# An antibody against a T9SS C-terminal target domain

A single valine, set in a largely hydrophobic loop, meets both chains of the starting antibody Fv. It belongs to the target, a T9SS C-terminal target domain-containing protein from Ignavibacteriales, shown here as what may be one domain.

Target: MRMDGNIMSIWTALIDDSQLATGIEQEQHVPSEFRLYQNYPNPFNPETTISYDLKEPAHIQLKVYNVLGLEIATLVDESKQPGNYKVTVNARHLERSREMASGVYVYRLTTGKSEAVCKMVYLK

Starting design: VH: QVQLVESGGGVAQPGRSLRLSCAASGFTFSKYGMHWVRQAPGKGLEWVAGINSLLDLAYYTDSVKGRFTISRDNSRSTLYLDINSLRAEDTAVYYCARFLILDGEAYRDLWGLGTLVTVSS VL: DIQVTQSPSSLSAFVGDRVTITCRASQGRDSLLNWYQQKPGRAPKLLISSAFKLGRGVPSRFTASGSGTHFTLTISSLQPEDFATYYCQQILYSQTLAFGGGTKVDIK

Predicted structure:
Amino acid sequence: MRMDGNIMSIWTALIDDSQLATGIEQEQHVPSEFRLYQNYPNPFNPETTISYDLKEPAHIQLKVYNVLGLEIATLVDESKQPGNYKVTVNARHLERSREMASGVYVYRLTTGKSEAVCKMVYLK
Amino acid sequence: QVQLVESGGGVAQPGRSLRLSCAASGFTFSKYGMHWVRQAPGKGLEWVAGINSLLDLAYYTDSVKGRFTISRDNSRSTLYLDINSLRAEDTAVYYCARFLILDGEAYRDLWGLGTLVTVSS
Amino acid sequence: DIQVTQSPSSLSAFVGDRVTITCRASQGRDSLLNWYQQKPGRAPKLLISSAFKLGRGVPSRFTASGSGTHFTLTISSLQPEDFATYYCQQILYSQTLAFGGGTKVDIK
Repeated sequence: MRMDGNIMSIWTALIDDSQLATGIEQEQHVPSEFRLYQNYPNPFNPETTISYDLKEPAHIQLKVYNVLGLEIATLVDESKQPGNYKVTVNARHLERSREMASGVYVYRLTTGKSEAVCKMVYLK
Repeated sequence: QVQLVESGGGVAQPGRSLRLSCAASGFTFSKYGMHWVRQAPGKGLEWVAGINSLLDLAYYTDSVKGRFTISRDNSRSTLYLDINSLRAEDTAVYYCARFLILDGEAYRDLWGLGTLVTVSS
Repeated sequence: DIQVTQSPSSLSAFVGDRVTITCRASQGRDSLLNWYQQKPGRAPKLLISSAFKLGRGVPSRFTASGSGTHFTLTISSLQPEDFATYYCQQILYSQTLAFGGGTKVDIK
């Protein structure tokens, strides 16, 4: 006799397909590693796309620097869930766009625990 | 103690080469951009070369491009300057320096005492 | 290479005088300008950053001002320990930097 209301209630609470299906779809896009990708196109003028992967929830910063180590822009500064992300960057729309010459720039992705750095080439 | 100590200076003939070293201690060397600044006797300061902490990208003043090479070894907390094809105008005290990082980083410049390079003509 | 012009190249003044040193930057927009003090036989020391912040342990009689391509360092009341050479440093976001030629301050 498996019609005991207590057993059925426990099983139903543990197996809510609507919530599991929603969670399963989000987990299918969770990356296995923290990763910062090379921008594309590179060289770029004036637009490029920077991609990155987050394995776990984190407050992230994605910043652009010149070769002297001076910050040119902050592209992302917010908390994000695990996932694959893209940011389109237009050099002409950055705060210091008038000061950006053709040359090598560096972008850096940081979390509380991790960092990654890549270089990109701007052709003005 | 937080410090930078230069070495490798001395007397050299034109056309020869020297390697200057700068030993860093008391701070996380790999987190900072590093620079060489020289000062000819009785003259002003001249920035020579820099290397950033982000990807160890090197950059130089025009007068030394092709002759000087800046490099770093983060595992030994040491900055280098390789000076090739020495000229009389390279005679100077060479300072190792950590400049300020803007945007709220510490405003704490750090300089060594310098090492003298003399190119006898 | 950028050009940074500093004037005067030297000056003499009495203790208590107000002293002004001028730096003309080759490009005024999108640049940073710092001031350094160097005493004889010593390494330079940061006085004032581009944010007009005094360096560590720097007296408040040192002030900086300026805009565009014209910048000044002012010592409001010159003291005997202010005998030194002063340098401006221009940093361009276009990835270059240079020092000015220096101003030697002698106290009479």

All structures and binding outcomes here are computed, not measured. Numbering runs sequentially along each chain. Antibody residues are marked heavy-chain or light-chain, and each variant is compared with the working design, the best so far.

## 1. CDR-H2

What does heavy-chain Asn52→Phe/Leu57→Val do to binding?

Result: It greatly impairs predicted binding, so the starting design stays. Heavy-chain Asn52 hydrogen-bonds to the backbone of target Val67, and both original residues pack against that valine. The variant finds no reliable placement. Phenylalanine cannot make the hydrogen bond, a plausible cause, though the shorter valine may contribute.

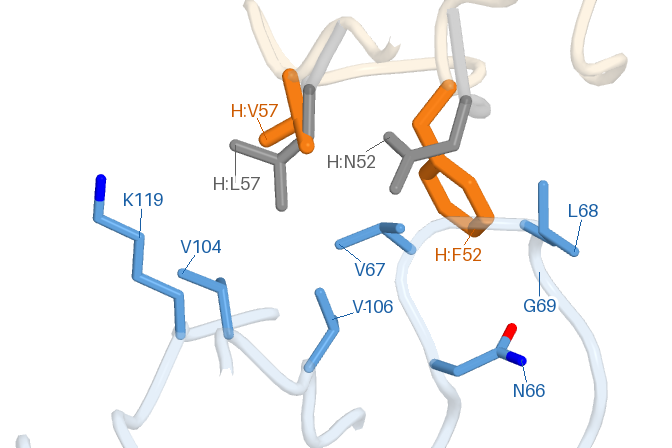
Heavy-chain Asn52→Phe/Leu57→Val laid onto the earlier pose near target Val67 and Leu68, with old side chains gray, new ones orange and target residues blue. Here and below, any dashes link polar atoms that lie close in one sampled model; the description keeps to bonds found in a majority of the models.

## 2. CDR-H3, CDR-L1 and CDR-L3

Is heavy-chain Asp103→Pro with light-chain Leu33→Phe/Gln95→Ser better, worse or the same for binding?

Result: Better, by prediction, and this becomes the working design. Light-chain Gln95 packs on target Asn66 and Val67 and hydrogen-bonds to the Val104 backbone; serine only grazes Asn66 through Leu68. Light-chain Leu97 now packs against target Leu68. The other swapped positions make no steady contact before or after, so the contacts do not readily explain the gain.

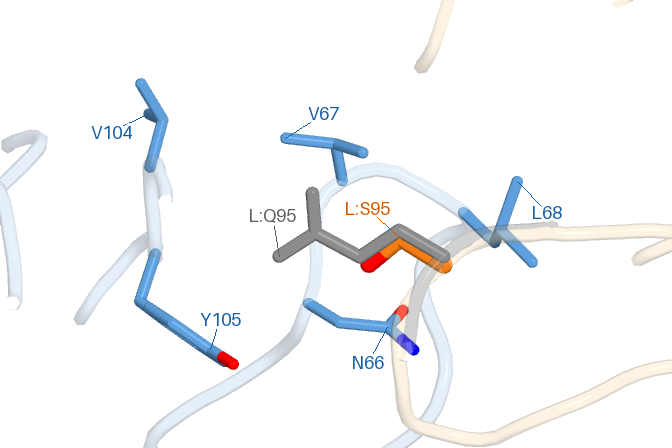
Light-chain Gln95→Ser beside target Asn66, Val67, Leu68 and Val104.

## 3. CDR-H2 and CDR-L1

Would heavy-chain Asn52→Val with light-chain Asp30→Trp make a stronger or weaker candidate?

Result: Far weaker, the prediction suggests, and both swaps are dropped. Valine cannot supply the hydrogen bond from heavy-chain Asn52 to target Val67. Light-chain Asp30 rests against target Glu99, in a charged stretch that may suit a bulky tryptophan poorly. Without a dependable pose, neither explanation can be singled out.

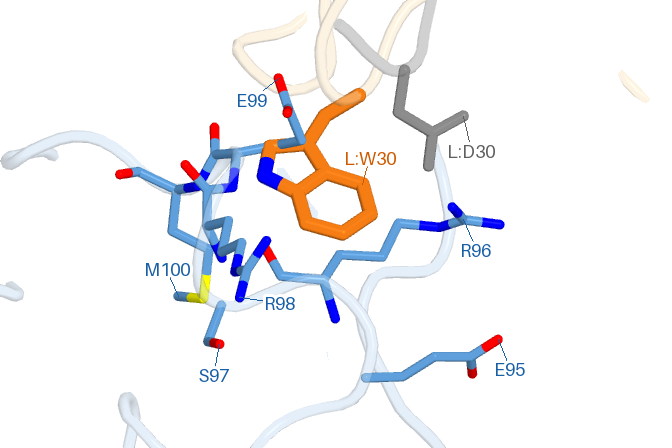
Light-chain Asp30→Trp laid onto the earlier pose near target Arg96, Arg98 and Glu99.

## 4. CDR-L1 and CDR-L3

How would you describe the impact of light-chain Arg29→Ile/Tyr93→Leu on binding?

Result: Strongly negative, as modelled, so the working design stands. Removing light-chain Arg29 takes a positive charge away from target Arg98, which might seem useful. But light-chain Tyr93 packs on target Leu70, Ile72 and Arg96, hydrogen-bonds to Arg96, and bonds through its backbone to Asn66. Leucine lacks both ring and hydroxyl, which may explain why no convincing complex emerges.

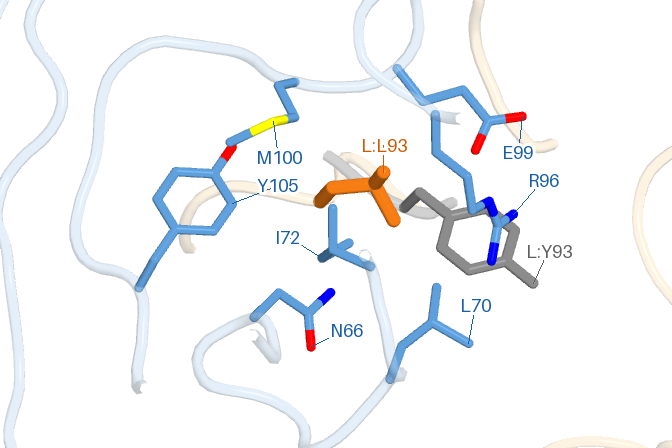
Light-chain Tyr93→Leu among target Asn66, Leu70, Ile72 and Arg96.

## 5. CDR-H2, CDR-H3 and CDR-L1

Is heavy-chain Asn52→Gly/Pro103→Trp with light-chain Asp30→Tyr a help, a hindrance or neither?

Result: A major hindrance to predicted binding, and it is set aside. The model cannot place the variant with confidence. Glycine removes the side chain that bonds to target Val67, while tyrosine puts a ring where light-chain Asp30 meets target Glu99. Heavy-chain Pro103 has no steady contact to lose, though replacing it could reshape its loop.

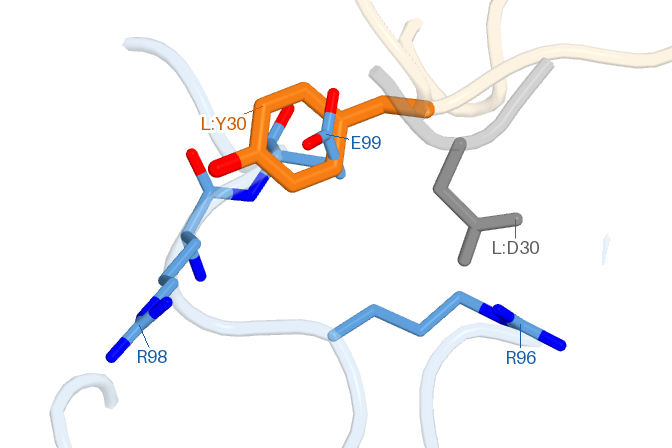
Light-chain Asp30→Tyr laid onto the earlier pose near target Arg96, Arg98 and Glu99.

## 6. CDR-H2 and CDR-L3

How does heavy-chain Leu54→Val with light-chain Thr96→Tyr change affinity?

Result: It sharply lowers expected affinity, and neither swap is kept. Heavy-chain Leu54 packs on the target's strand residues Tyr65 and Val106, which valine may be too short to reach. Light-chain Thr96 only brushes target Leu68, and tyrosine could crowd that spot. The variant's placement is too uncertain to tell.

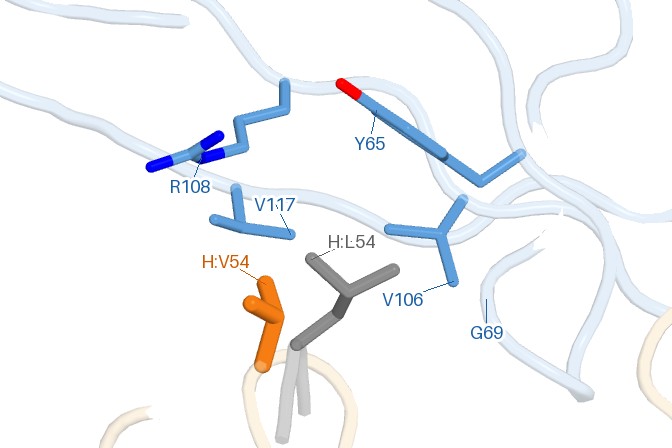
Heavy-chain Leu54→Val laid onto the earlier pose near target Tyr65 and Val106.

## 7. CDR-H3 and CDR-L3

What does heavy-chain Leu100→Thr with light-chain Ser95→Met/Thr96→Met do to binding?

Result: It severely impairs computed binding, leaving the working design in place. All the original residues lightly touch target Leu68, and the serine also skims Asn66 and Val67. No trustworthy pose remains. Adjacent methionines may overfill the space, although such faint original contacts offer little explanation.

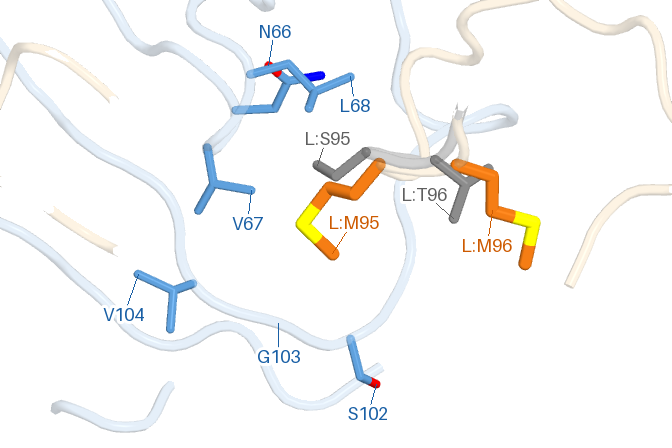
Light-chain Ser95→Met/Thr96→Met laid onto the earlier pose near target Asn66, Val67 and Leu68.

## 8. CDR-L1 and CDR-L3

Is light-chain Leu32→Ile/Leu92→Ser better, worse or the same for binding?

Result: Better, according to the model, and both swaps carry forward. Light-chain Ile32 keeps the leucine's packing on target Leu70. Light-chain Leu92 only grazes the target loop, whereas Ser92 makes a backbone hydrogen bond to target Asn66. Light-chain Ile91 also gains packing on target Leu70. The smaller serine may let the loops settle closer, but its effect is not isolated.

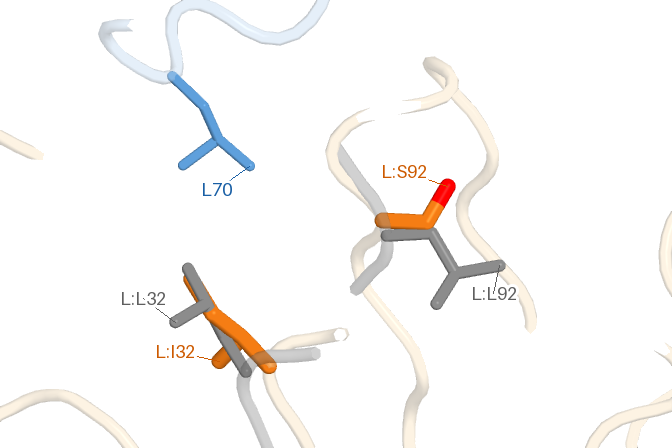
Light-chain Leu32→Ile/Leu92→Ser with target Leu70.

## 9. CDR-H2 and CDR-L3

Would heavy-chain Tyr59→Trp with light-chain Thr96→Ala make a stronger or weaker candidate?

Result: Weaker, in the prediction, so it is not adopted. Tryptophan packs on target Val67 and Leu68 as tyrosine does, and alanine brushes Leu68 as threonine does. Light-chain Asp30 even gains a salt bridge to target Arg96. These contacts leave the decline unexplained.

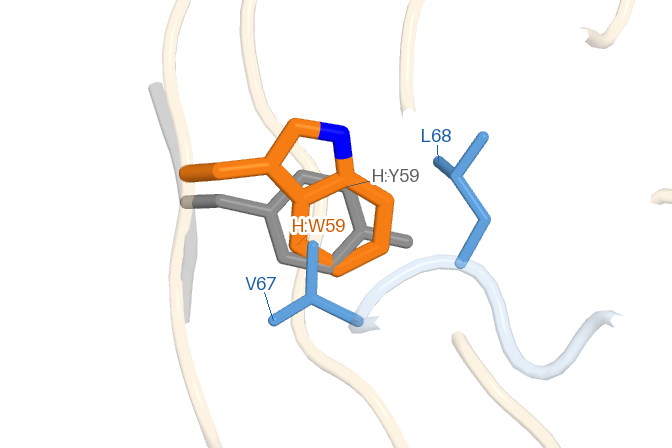
Heavy-chain Tyr59→Trp against target Val67 and Leu68.

## 10. CDR-L3

How would you describe the impact of light-chain Ser92→Met/Tyr93→Glu/Leu97→Phe on binding?

Result: Very negative, by computation, and the swaps are discarded. The variant has no credible placement. Glutamate replaces the ring that packs on target Leu70, Ile72, Arg96 and Glu99, bringing a negative charge that may clash with Glu99. The other swaps add bulk where light-chain Ser92 bonds to target Asn66 and light-chain Leu97 grazes target Leu68.

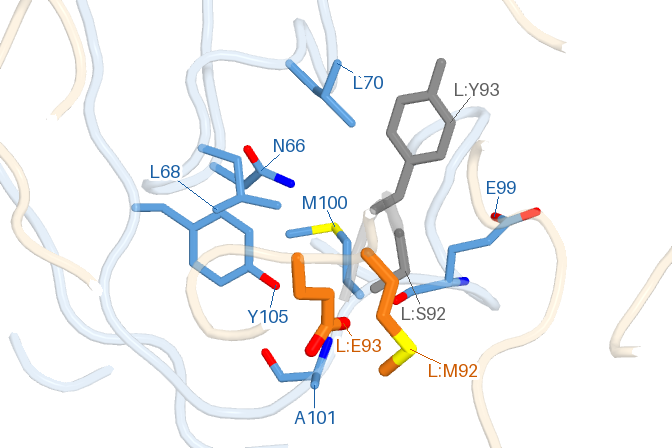
Light-chain Ser92→Met/Tyr93→Glu laid onto the earlier pose near target Asn66, Leu70 and Glu99.

## 11. CDR-H2 and CDR-L3

Is heavy-chain Leu55→Met with light-chain Ser94→Pro a help, a hindrance or neither?

Result: A large predicted hindrance, so the working design holds. Heavy-chain Leu55 packs against target Val106, Val117, Cys118 and Lys119, a strand surface that flexible methionine may fit less well. Light-chain Ser94 shares a backbone-to-backbone hydrogen bond with target Glu99. Proline lacks an amide hydrogen and restricts backbone shape, so either swap could explain the loss of a reliable pose.

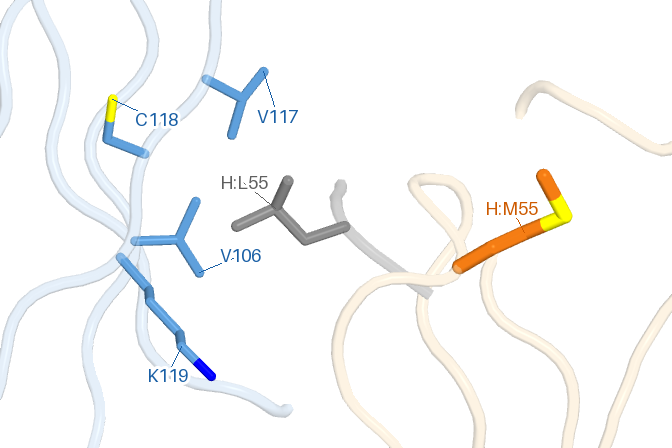
Heavy-chain Leu55→Met laid onto the earlier pose near target Val106, Val117, Cys118 and Lys119.

## 12. All three light-chain CDRs

How does light-chain Asp30→Asn/Phe52→Tyr/Thr96→Ser change affinity?

Result: Predicted affinity stays about the same, and the working design is retained. Asparagine exchanges a like-charge encounter with target Glu99 for a hydrogen bond. Tyrosine gains a faint touch on target Leu70, and serine keeps threonine's light contact with Leu68. The better charge match brings no net gain in this combination.

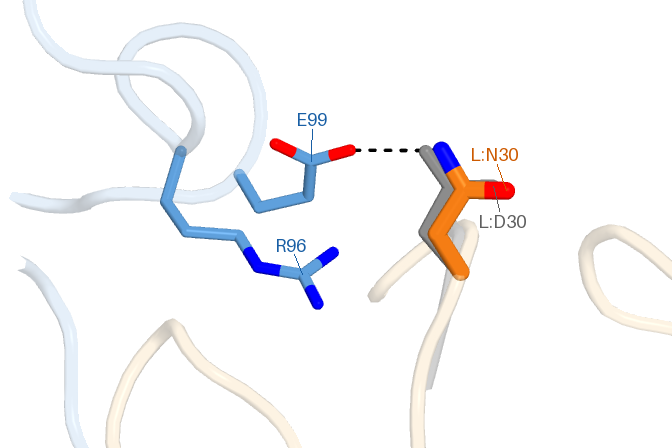
Light-chain Asp30→Asn near target Arg96 and Glu99.

## 13. CDR-H3 and CDR-L1

What does heavy-chain Leu102→Met/Arg108→Tyr with light-chain Asp30→Asn do to binding?

Result: It enhances modelled binding and becomes the working design. Light-chain Asn30 again hydrogen-bonds to target Glu99, while neither heavy-chain position has steady contact before or after. Light-chain Ser95 gains a hydrogen bond to target Asn66 and packing on Leu68. Light-chain Ile91 loses its packing on target Leu70, and light-chain Ser92 its bond to target Asn66. Since asparagine also appears in variant 12 without a gain, the heavy-chain swaps may help indirectly.

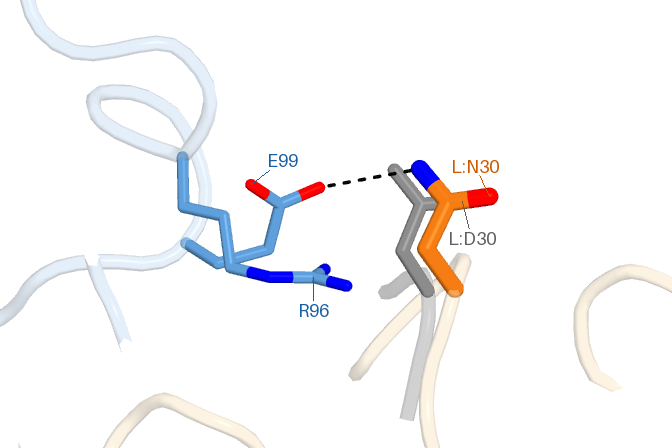
Light-chain Asp30→Asn with target Arg96 and Glu99.

## 14. CDR-H2 and CDR-L3

Is heavy-chain Tyr59→Ser with light-chain Ser95→Val better, worse or the same for binding?

Result: About the same, as predicted, so neither swap is taken up. Heavy-chain Ser59 only skims target Val67 and Leu68, where tyrosine packs. Light-chain Val95 gives up the hydrogen bond to target Asn66 but packs along Asn66, Val67 and Leu68. Heavy-chain Asn52 also gains packing on target Val67, so gains and losses may cancel.

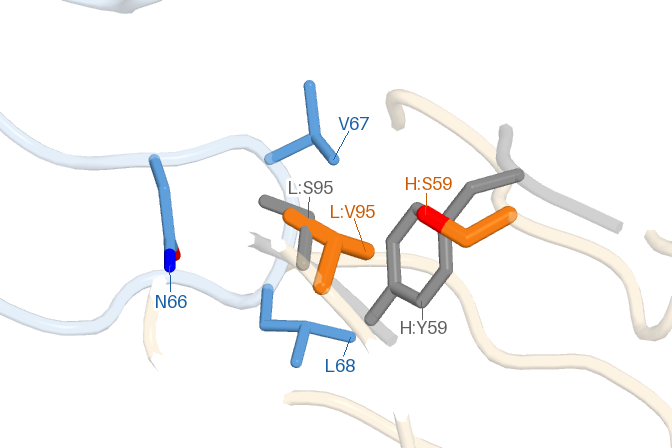
Heavy-chain Tyr59→Ser and light-chain Ser95→Val around target Asn66, Val67 and Leu68.

## What this target favors

Variant 13 is the best overall, predicted to bind far better than the start, with a confidently modelled interface. It carries heavy-chain Leu102→Met/Asp103→Pro/Arg108→Tyr and light-chain Asp30→Asn/Leu32→Ile/Leu33→Phe/Leu92→Ser/Gln95→Ser.

Final design: VH: QVQLVESGGGVAQPGRSLRLSCAASGFTFSKYGMHWVRQAPGKGLEWVAGINSLLDLAYYTDSVKGRFTISRDNSRSTLYLDINSLRAEDTAVYYCARFLIMPGEAYYDLWGLGTLVTVSS VL: DIQVTQSPSSLSAFVGDRVTITCRASQGRNSIFNWYQQKPGRAPKLLISSAFKLGRGVPSRFTASGSGTHFTLTISSLQPEDFATYYCQQISYSSTLAFGGGTKVDIK

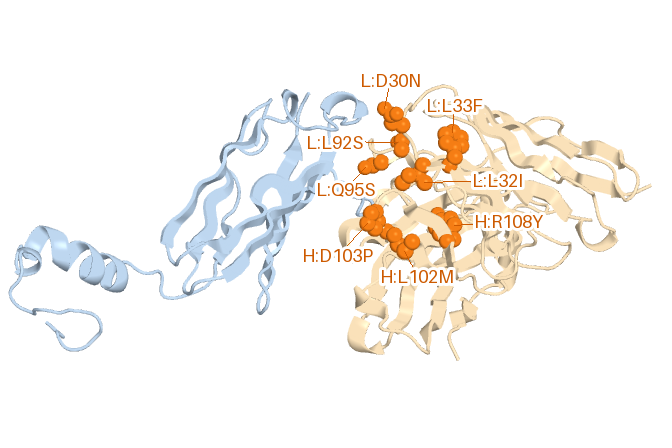
The whole final complex, with the target pale blue, the binder pale orange and side chains that differ from the start as orange spheres.

Every variant combines swaps, so preferences at single positions are inferences. The predictions favor hydrophobic cover for the target's Val67–Leu70 loop, supplied by heavy-chain Tyr59 and Ile101 and light-chain Ile32 and Leu97, with leucines at heavy-chain 54 and 55 against the target's strands.

They also favor well-placed hydrogen bonds: heavy-chain Asn52 to the target's Val67 backbone, and light-chain Asn30 and the light-chain Ser94 backbone to target Glu99. Light-chain Tyr93 combines both roles, packing on target Leu70 and Ile72 while bonding to Asn66 and Arg96. Small side chains appear to suit light-chain 92 and 95, and heavy-chain 59 can shrink when light-chain 95 becomes valine.

The predictions argue against replacing heavy-chain Asn52 or light-chain Tyr93, and against aromatics at light-chain 30, proline at light-chain 94 or extra bulk at light-chain 96.